# Reading a minibinder's interface with tRNA dimethylallyltransferase

The surface this binder covers is a broad stretch of helices and connecting loops, where arginines and lysines lie among aromatic and aliphatic side chains. It belongs to tRNA dimethylallyltransferase from Aromatoleum aromaticum.

Target sequence: MQPSALLLLGPTASGKTASALALARVLPIEIVSVDSALVYRDMDIGTAKPTAAERAACPHHLVDIVSPEESYSAAHFRRDALRLIGEIHARGRIPLLAGGTMLYFKALRDGLSDLPAADADLRADIDAAAARLGWPALHAQLAQIDPDAAARLDSADAQRIQRALEIVRLTGRPLAESYARREAAALPFRMLPIALVPSDRAVLHARIEQRFDQMLAAGLIDELRALRARYTLDATLPSMRCVGYRQVWEYLDGGDDYDTMRFKGIAATRQLAKRQLTWQRQFRDSWPGLVELDCLRPDLTNAVNTAAARLLTRSRHAAH

The starting minibinder has 63 residues and three helices: ILSDIASFFDEYYNDDDDNDEDDIKDFPFEMADLAGYPADGFDDFLADLSLAMAFFGFKEFDF

Co-folded model of the target and the binder:
Amino acid sequence: MQPSALLLLGPTASGKTASALALARVLPIEIVSVDSALVYRDMDIGTAKPTAAERAACPHHLVDIVSPEESYSAAHFRRDALRLIGEIHARGRIPLLAGGTMLYFKALRDGLSDLPAADADLRADIDAAAARLGWPALHAQLAQIDPDAAARLDSADAQRIQRALEIVRLTGRPLAESYARREAAALPFRMLPIALVPSDRAVLHARIEQRFDQMLAAGLIDELRALRARYTLDATLPSMRCVGYRQVWEYLDGGDDYDTMRFKGIAATRQLAKRQLTWQRQFRDSWPGLVELDCLRPDLTNAVNTAAARLLTRSRHAAH
Amino acid sequence: ILSDIASFFDEYYNDDDDNDEDDIKDFPFEMADLAGYPADGFDDFLADLSLAMAFFGFKEFDF
């Protein structure tokens, strides 16, 4: 009998935090954060980091786990989340994976499959052959070992032919098989996903604008000043490309005035929400049993509690 | 995962709501970092994404 994990997906400003904490009041929950920005220590205001009171009310995992000078990938997340889920189950509690970094949810469900790294010697051999024979001749070679890939590529498309040949030769498999590969190991738990989506993007956008202004009023600019004084940071670090921090960085460097920084920060936050909703539409089409709830509905926390209870009940019956 | 990133970019690019040239340019860096490409591997990420986009017949993304 497999234990269950609840998942709560939602774009920024969708009410995920309130819904997660409401679940924690009625179920023995530990929250596993699914957020690529909450991992960074000392980035608090611009990430809307759970408060000390919220963290005291329910355990929060994967918050404040790395320096802003470091990176945290989907591979790191999958490894840590699988470990944490097992530990939470061993305590007799329910893991709640809550957040908006959709690639992390995808990596957890489907695993990581990758293409082989570039092979300099093989690339040199391919390039030498192309210089001698021409790229259409190399396209014909590709057609012999991967006719489907060759049919999809222009016979003079040097860069794509080169990479396709490299992958197929290194793996011994057609491209289609490499793209279809999944880490096949069955997970030792059942995932129970609930997705928050706005019925009206304009309402979500108004919430985004309001939250960004609140972050500025709370001291987001001073927070970034303190980060730059404490850490060795530059604008290319993943932490400094986070929404809000990137725009304030450009402001502090004198490139933008305050009103431009505010406008860009709000716009970037709306575009983050668009990326999150784009992934959620793909999950709607590909994730059996995913429950969608309108994040703008009255009494959202009660709706989330009801959906979670129903999913947990169905999970127990399916396991019988 | 790379094929699903390619499908995501195709859908995102074709949704005209809130599109911004700066977001499109910066977003591939974020995705490469999240996908685990090293800091000096961004060009490799773009090449792999470009191949996947062509393979699946998705709209080409200006890299």
């Amino acid at each position: 009998m497999q234990p269950s994990a609840l998942l709560l997906l939602g774009p920024t400003a969708s009410g995920k935090t309130a819904s997660a904490l409401a679940l924690a009041r009625v179920l023995p929950i530990e929250i596993v954060s699914v957020d690529s920005a909450l991992v960074y220590r000392d980035m608090d205001i611009g990430t809307a980091k759970p408060t000390a009171a919220e963290r005291a009310a329910c355990p929060h995992h994967l918050v404040d786990i790395v320096s802003p000078e470091e990176s945290y990938s989907a591979a790191h997340f999958r490894r840590d989340a699988l470990r944490l889920i097992g530990e939470i189950h061993a305590r007799g509690r329910i893991p709640l994976l809550a957040g908006g970094t959709m690639l992390y949810f995808k990596a957890l469900r489907d695993g990581l499959s990758d293409l082989p790294a570039a092979d300099a010697d093989l690339r040199a051999d391919i390039d030498a052959a192309a210089a001698r024979l021409g790229w259409p001749a190399l396209h014909a070679q590709l057609a012999q070992i991967d006719p489907d890939a060759a049919a999809r590529l222009d016979s003079a498309d040097a860069q794509r032919i080169q990479r396709a040949l490299e992958i197929v030769r290194l793996t011994g498999r057609p491209l289609a098989e490499s793209y279809a590969r999944r880490e096949a190991a069955a997970l030792p738990f059942r995932m129970l996903p609930i997705a928050l989506v706005p019925s009206d993007r304009a309402v979500l956008h108004a919430r985004i604008e309001q939250r960004f202004d609140q972050m500025l009023a709370a001291g987001l600019i001073d927070e970034l000043r303190a980060l730059r004084a404490r850490y060795t940071l530059d604008a290319t670090l993943p932490s400094m490309r986070c929404v809000g921090y990137r725009q304030v960085w450009e402001y502090l460097d004198g490139g933008d005035d305050y009103d431009t920084m505010r406008f860009k920060g709000i716009a970037a936050t709306r575009q983050l929400a668009k990326r999150q909703l784009t992934w959620q539409r793909q999950f709607r089409d590909s994730w059996p049993g995913l429950v969608e709830l309108d994040c703008l509905r009255p009494d959202l926390t009660n709706a989330v509690n009801t959906a979670a209870a129903r999913l947990l009940t169905r999970s127990r019956h399916a396991a019988h | 995962i790379l094929s699903d990133i390619a499908s995501f970019f195709d859908e995102y690019y074709n949704d005209d709501d809130d599109n911004d040239e700066d977001d499109i340019k910066d977003f591939p860096f974020e995705m490469a970092d999240l996908a685990g490409y090293p800091a000096d591997g961004f060009d490799d990420f773009l090449a792999d994404l470009s191949l996947a986009m062509a393979f699946f017949g998705f709209k080409e993304f200006d890299f």

All structures and outcomes here are computed, and experiments might tell a different story. Each step makes one or more swaps in the reference, the best design so far.

## 1. Positions 8 and 22

What follows from changing phenylalanine 8 to glutamine and aspartate 22 to glutamate? In the binder's first helix, Phe8 rests against the target's Arg275, Thr278 and Trp279, while loop residue Asp22 has no lasting partner.

The pair outperforms the start in silico and becomes the reference. Gln8 stays against the target's Thr278 and Trp279 and adds hydrogen bonds to Gln282 and the Trp279 backbone. The binder's Glu22 only grazes the surface. An amide may suit this partly polar patch, but either swap could be responsible.

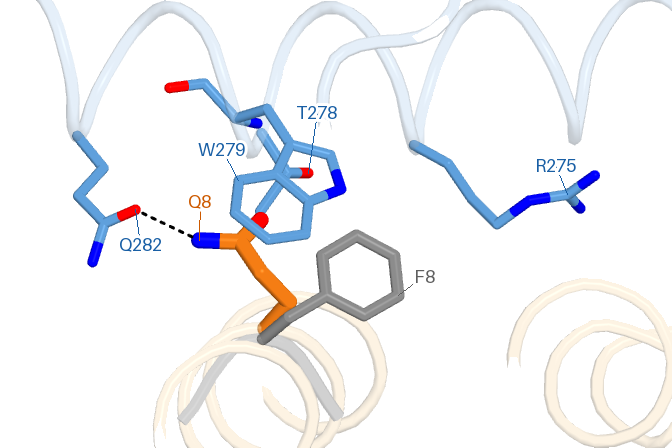
Phenylalanine 8 to glutamine, with the old side chain gray, the new one orange, and the target's Arg275, Thr278, Trp279 and Gln282 blue. Here and below, any dashes link polar atoms that lie close in one sampled model; the discussion ignores those that don't recur across predictions.

## 2. Positions 54 and 55

How does the third helix take alanine 54 to aspartate with phenylalanine 55 to leucine? Ala54 touches the target's Arg160, and the binder's Phe55 lies among the target's Ala149, Arg152, Leu175, Ala176 and Tyr179.

This design scores below the reference and is dropped. Leu55 loses the target's Ala149 and a backbone hydrogen bond to Arg152, while the binder's Asp54 forms no salt bridge. Leucine may fill the ring's space poorly, though the aspartate could also be costly.

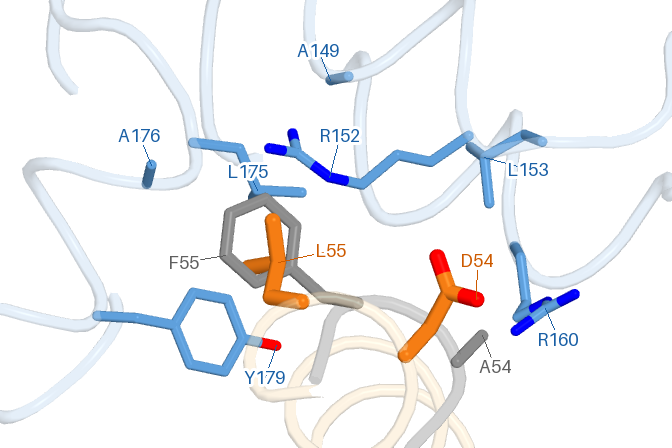
Alanine 54 to aspartate and phenylalanine 55 to leucine, by the target's Arg152, Arg160 and Tyr179.

## 3. Position 19

The binder's loop residue Asn19 only brushes the target's Lys274. Does changing asparagine 19 to arginine matter?

The two designs score about level, so asparagine stays. Arg19 merely skims the target's Gln271, suggesting that this side chain contributes little.

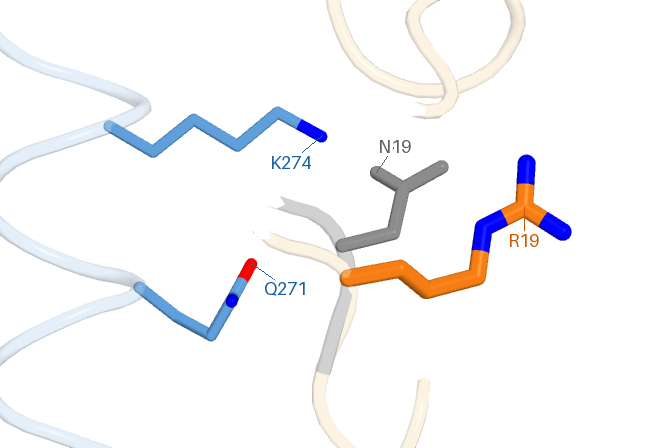
Asparagine 19 to arginine, near the target's Gln271 and Lys274.

## 4. Position 39

What about alanine 39 to valine, in the loop after the second helix, where alanine hardly reaches the target's Thr236?

The variant is expected to be a stronger binder and becomes the reference. Val39 now sits against that threonine, and its extra methyl groups probably improve the fit. Farther away, the binder's Asp17 and Glu21 gain salt bridges to the target's Arg201 and Arg270, respectively.

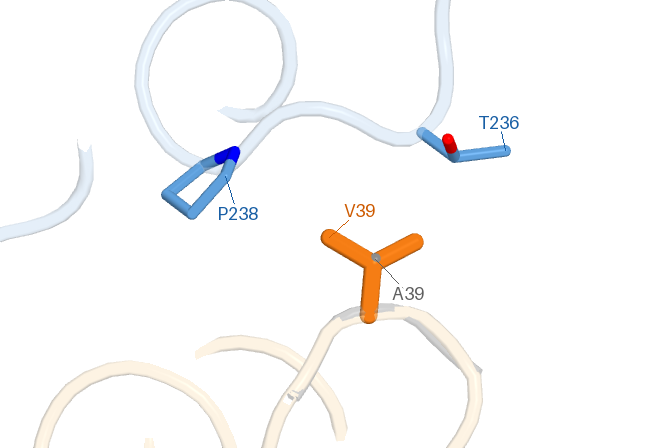
Alanine 39 to valine, beside the target's Thr236 and Pro238.

## 5. Positions 54 and 55

With Val39 in place, how do alanine 54 to aspartate and phenylalanine 55 to leucine fare? The alanine still meets the target's Arg160, and the ring still spans the patch around Leu175 and Tyr179.

The pair underperforms in silico and is set aside. This time Leu55 keeps the backbone hydrogen bond to the target's Arg152 but lies against only Ala176 and Tyr179. Reduced packing is again a plausible cost.

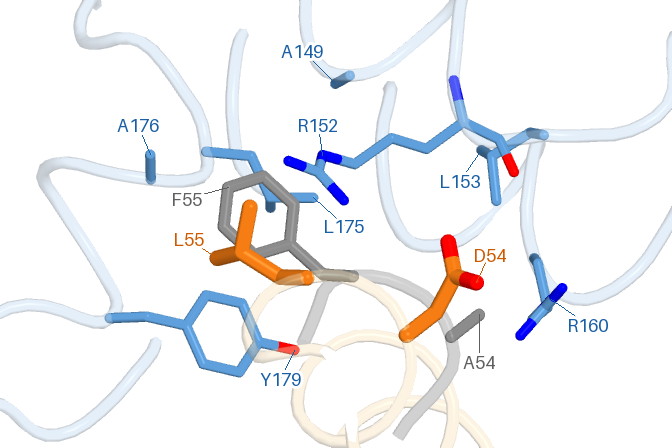
Alanine 54 to aspartate and phenylalanine 55 to leucine, with the target's Arg160, Ala176 and Tyr179.

## 6. Position 11

In the binder's first helix, Glu11 leans on the target's Thr278 and forms a salt bridge with Arg281. What does glutamate 11 to alanine do?

Predicted binding is essentially unchanged, and the reference stands. Ala11 loses the bridge and scarcely reaches the threonine. The bridge looks dispensable, perhaps because the binder's Asp15 pairs with the same arginine.

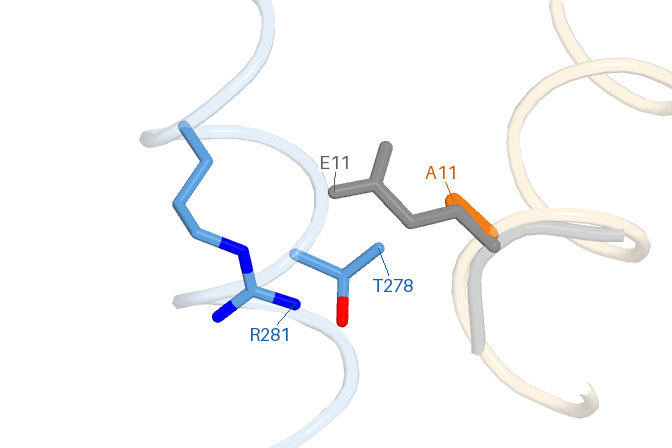
Glutamate 11 to alanine, by the target's Thr278 and Arg281.

## 7. Position 54

What happens with alanine 54 to aspartate alone, replacing the methyl group that touches the target's Arg160?

A weaker binder is expected, so alanine remains. Asp54 touches the arginine without forming a salt bridge, and the binder's distant Glu21 and Glu22 lose contacts. A carboxylate may give up water here for little return, which could account for part of steps 2 and 5.

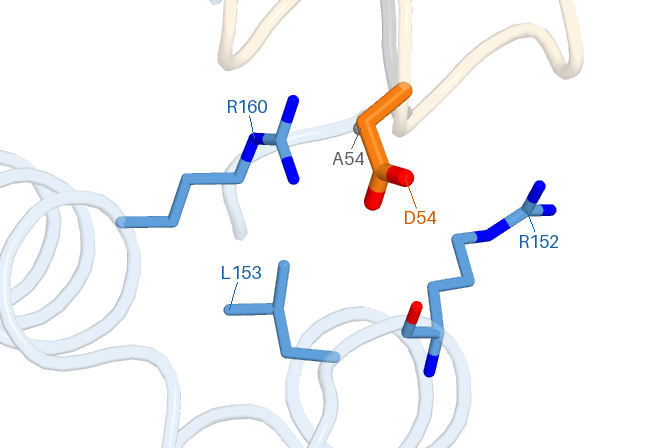
Alanine 54 to aspartate, among the target's Arg152, Leu153 and Arg160.

## 8. Position 18

The binder's Asp18, in the acidic loop after the first helix, forms a salt bridge with the target's Arg201. How does the extra reach of aspartate 18 to glutamate play out?

The swap scores below the reference and is discarded. Glu18 finds no stable contact. Since the charge is the same, the bridge probably depends on side-chain length.

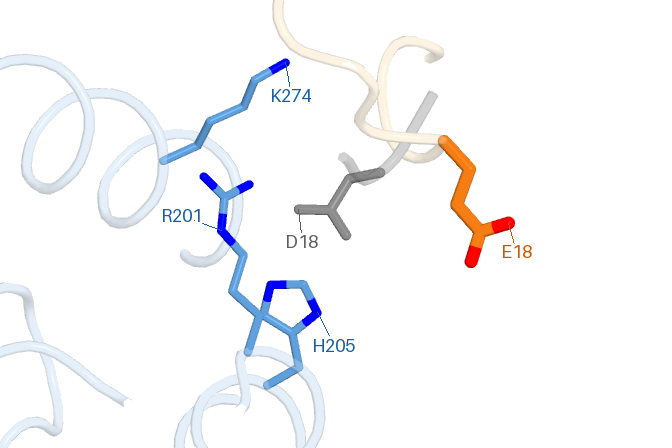
Aspartate 18 to glutamate, near the target's Arg201, His205 and Lys274.

## 9. Positions 12 and 34

Where do tyrosine 12 to isoleucine and leucine 34 to glutamate lead? Tyr12 lies along the target's Lys274 and Arg275. In the binder's second helix, Leu34 nestles against the target's Thr101, Leu103 and Tyr104.

Together they underperform in silico, and neither is kept. Ile12 trades the target's Lys274 for Thr278, and the binder's Glu34 retains only the tyrosine among those packing partners. Charge on a largely nonpolar patch is a likely penalty, although the two effects cannot be separated.

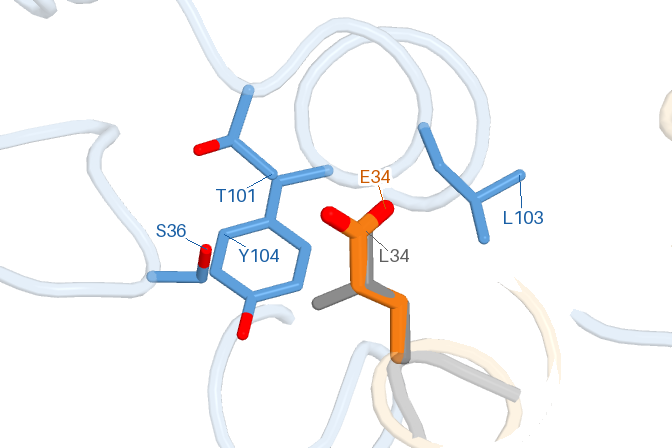
Leucine 34 to glutamate, beside the target's Thr101, Leu103 and Tyr104.

## 10. Positions 22 and 26

What if two acids trade lengths, glutamate 22 to aspartate and aspartate 26 to glutamate? Glu22 makes a backbone hydrogen bond to the target's Gln271, and Asp26, in the binder's second helix, pairs with the target's Arg246.

The result is expected to bind more weakly, so the reference holds. Glu26 bridges to both Arg241 and Arg246 of the target, but the binder's Asp22 and Ile24 lack the earlier backbone bonds to the target's Gln271. Disturbing the loop may outweigh the added bridge.

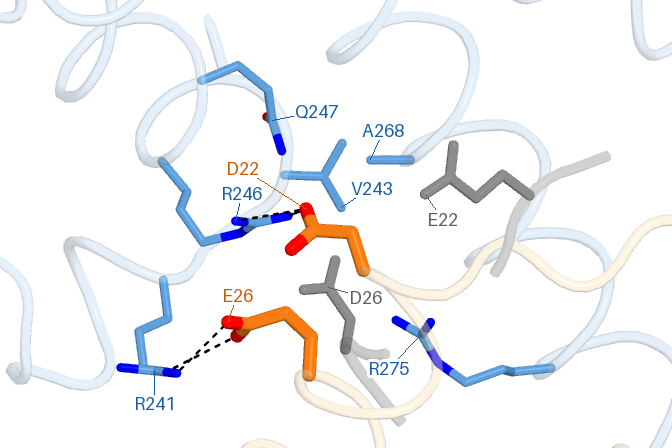
Glutamate 22 to aspartate and aspartate 26 to glutamate, with the target's Arg241 and Arg246.

## 11. Positions 8 and 10

How does the first helix respond to glutamine 8 to serine and aspartate 10 to serine? Gln8 engages the target's Thr278, Trp279 and Gln282, whereas the binder's Asp10 has no regular partner.

The serines score below the reference and are left behind. Ser8 touches and hydrogen-bonds to the target's Trp279 but loses the other two partners. Less packing could be the cause, as could serine's low preference for helices at either position.

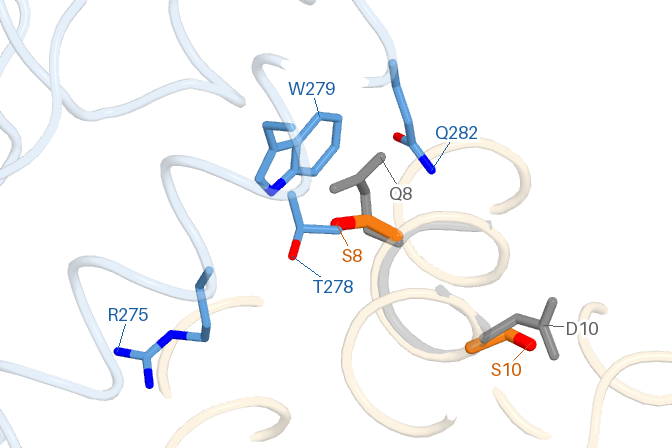
Glutamine 8 to serine and aspartate 10 to serine, with the target's Thr278, Trp279 and Gln282.

## 12. Position 8

And glutamine 8 to valine, replacing the amide that bonds to the target's Gln282 and Trp279 backbone?

It performs about equally in silico, and glutamine is retained. Val8 keeps the packing against the target's Thr278 and Trp279, while the binder's Ser7 and Glu11 pick up bonds to the target's Gln282. The amide's hydrogen bonds therefore seem replaceable, which tempers our reading of step 1.

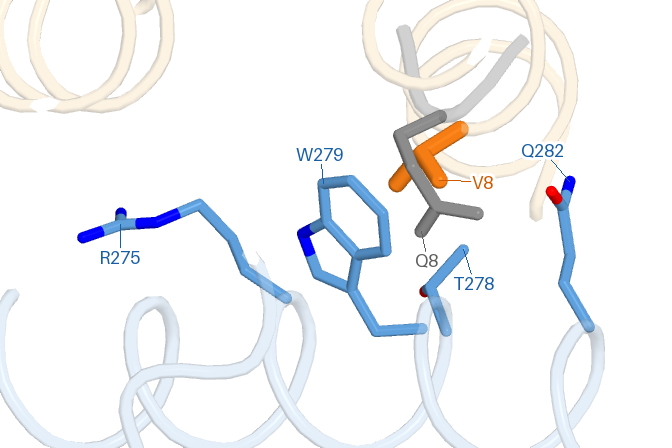
Glutamine 8 to valine, by the target's Thr278, Trp279 and Gln282.

## 13. Positions 24 and 55

What comes of isoleucine 24 to leucine with phenylalanine 55 to leucine? Loop residue Ile24 rests on the target's Ala267, Ala268 and Gln271, and the ring covers the target patch that includes Arg152 and Ala176.

The design underperforms in silico and goes no further. Leu24 loses steady contact, and Leu55 no longer packs against the target's Arg152 or Ala176. Shape seems to count beyond hydrophobicity, though neither swap is tested alone.

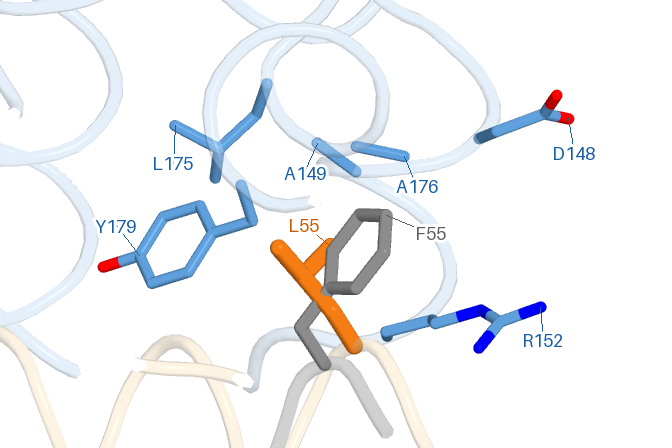
Phenylalanine 55 to leucine, among the target's Ala149, Arg152, Leu175 and Tyr179.

## 14. Positions 25 and 54

The binder's loop residue Lys25 grazes the target's Arg246 and Gln271, and its Ala54 adjoins the target's Arg160. What do lysine 25 to aspartate and alanine 54 to aspartate bring?

The prediction is a weaker binder, and both swaps are dropped. Asp25 has no lasting contact, and Asp54 again meets the arginine without a salt bridge. Step 7 suggests that Asp54 could be enough to explain this.

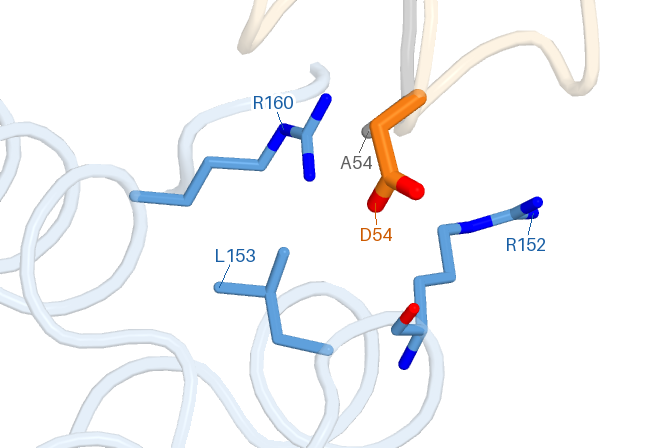
Alanine 54 to aspartate, near the target's Arg152, Leu153 and Arg160.

## 15. Positions 27 and 51

How do phenylalanine 27 to tryptophan and leucine 51 to glutamine compare with the reference? Phe27, in the second helix, lies against the target's Arg275. Leu51, in the binder's third, sits among the target's Leu153, Arg160, Arg163, Ala164 and Leu175.

The pair scores below the reference and is not adopted. Trp27 keeps its arginine contact. Gln51 gains hydrogen bonds to the target's Arg152 and Ala149 backbone but loses Arg160, Arg163 and Ala164. Those bonds may not repay the lost packing, though the bulkier tryptophan could contribute.

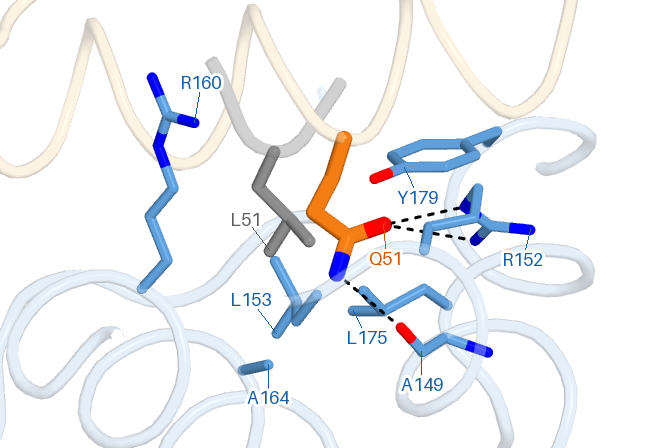
Leucine 51 to glutamine, among the target's Ala149, Arg152, Leu153 and Leu175.

## What the target asks of a binder

The best design is the one from step 4, carrying phenylalanine 8 to glutamine, aspartate 22 to glutamate and alanine 39 to valine. It outperforms the start in silico, and its interface is predicted with confidence.

Final sequence: ILSDIASQFDEYYNDDDDNDEEDIKDFPFEMADLAGYPVDGFDDFLADLSLAMAFFGFKEFDF

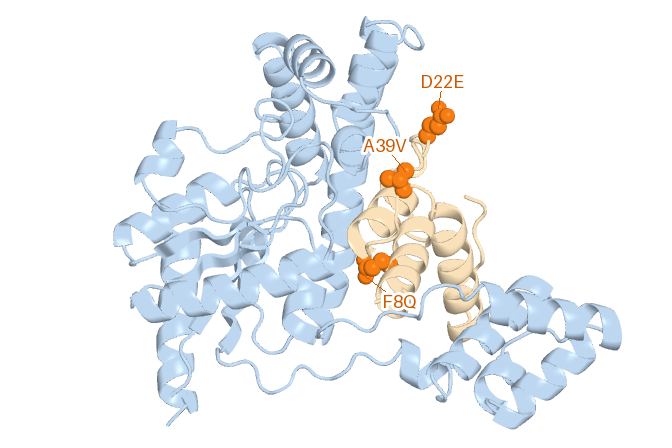
The final complex, with the target pale blue, the binder pale orange and the side chains that differ from the start as orange spheres.

The predictions favor close nonpolar packing supported by well-placed acids. On the binder, that means keeping Leu51 and Phe55 in the third helix, along with Tyr12, Ile24 and Leu34, although the evidence for these comes from paired swaps. Single swaps support valine at 39, alanine over aspartate at 54, and the short aspartate at 18. Position 8 accepts glutamine or valine, both of which cover the target's Thr278 and Trp279, while binder positions 11 and 19 tolerate the swaps tried.

The predictions disfavor designs that shrink the packing residues or make the leucines polar, and they often disfavor those that loosen the loop around the binder's Glu21 and Glu22. Even on this arginine-rich surface, an added acid or an extra salt bridge does not guarantee better predicted binding.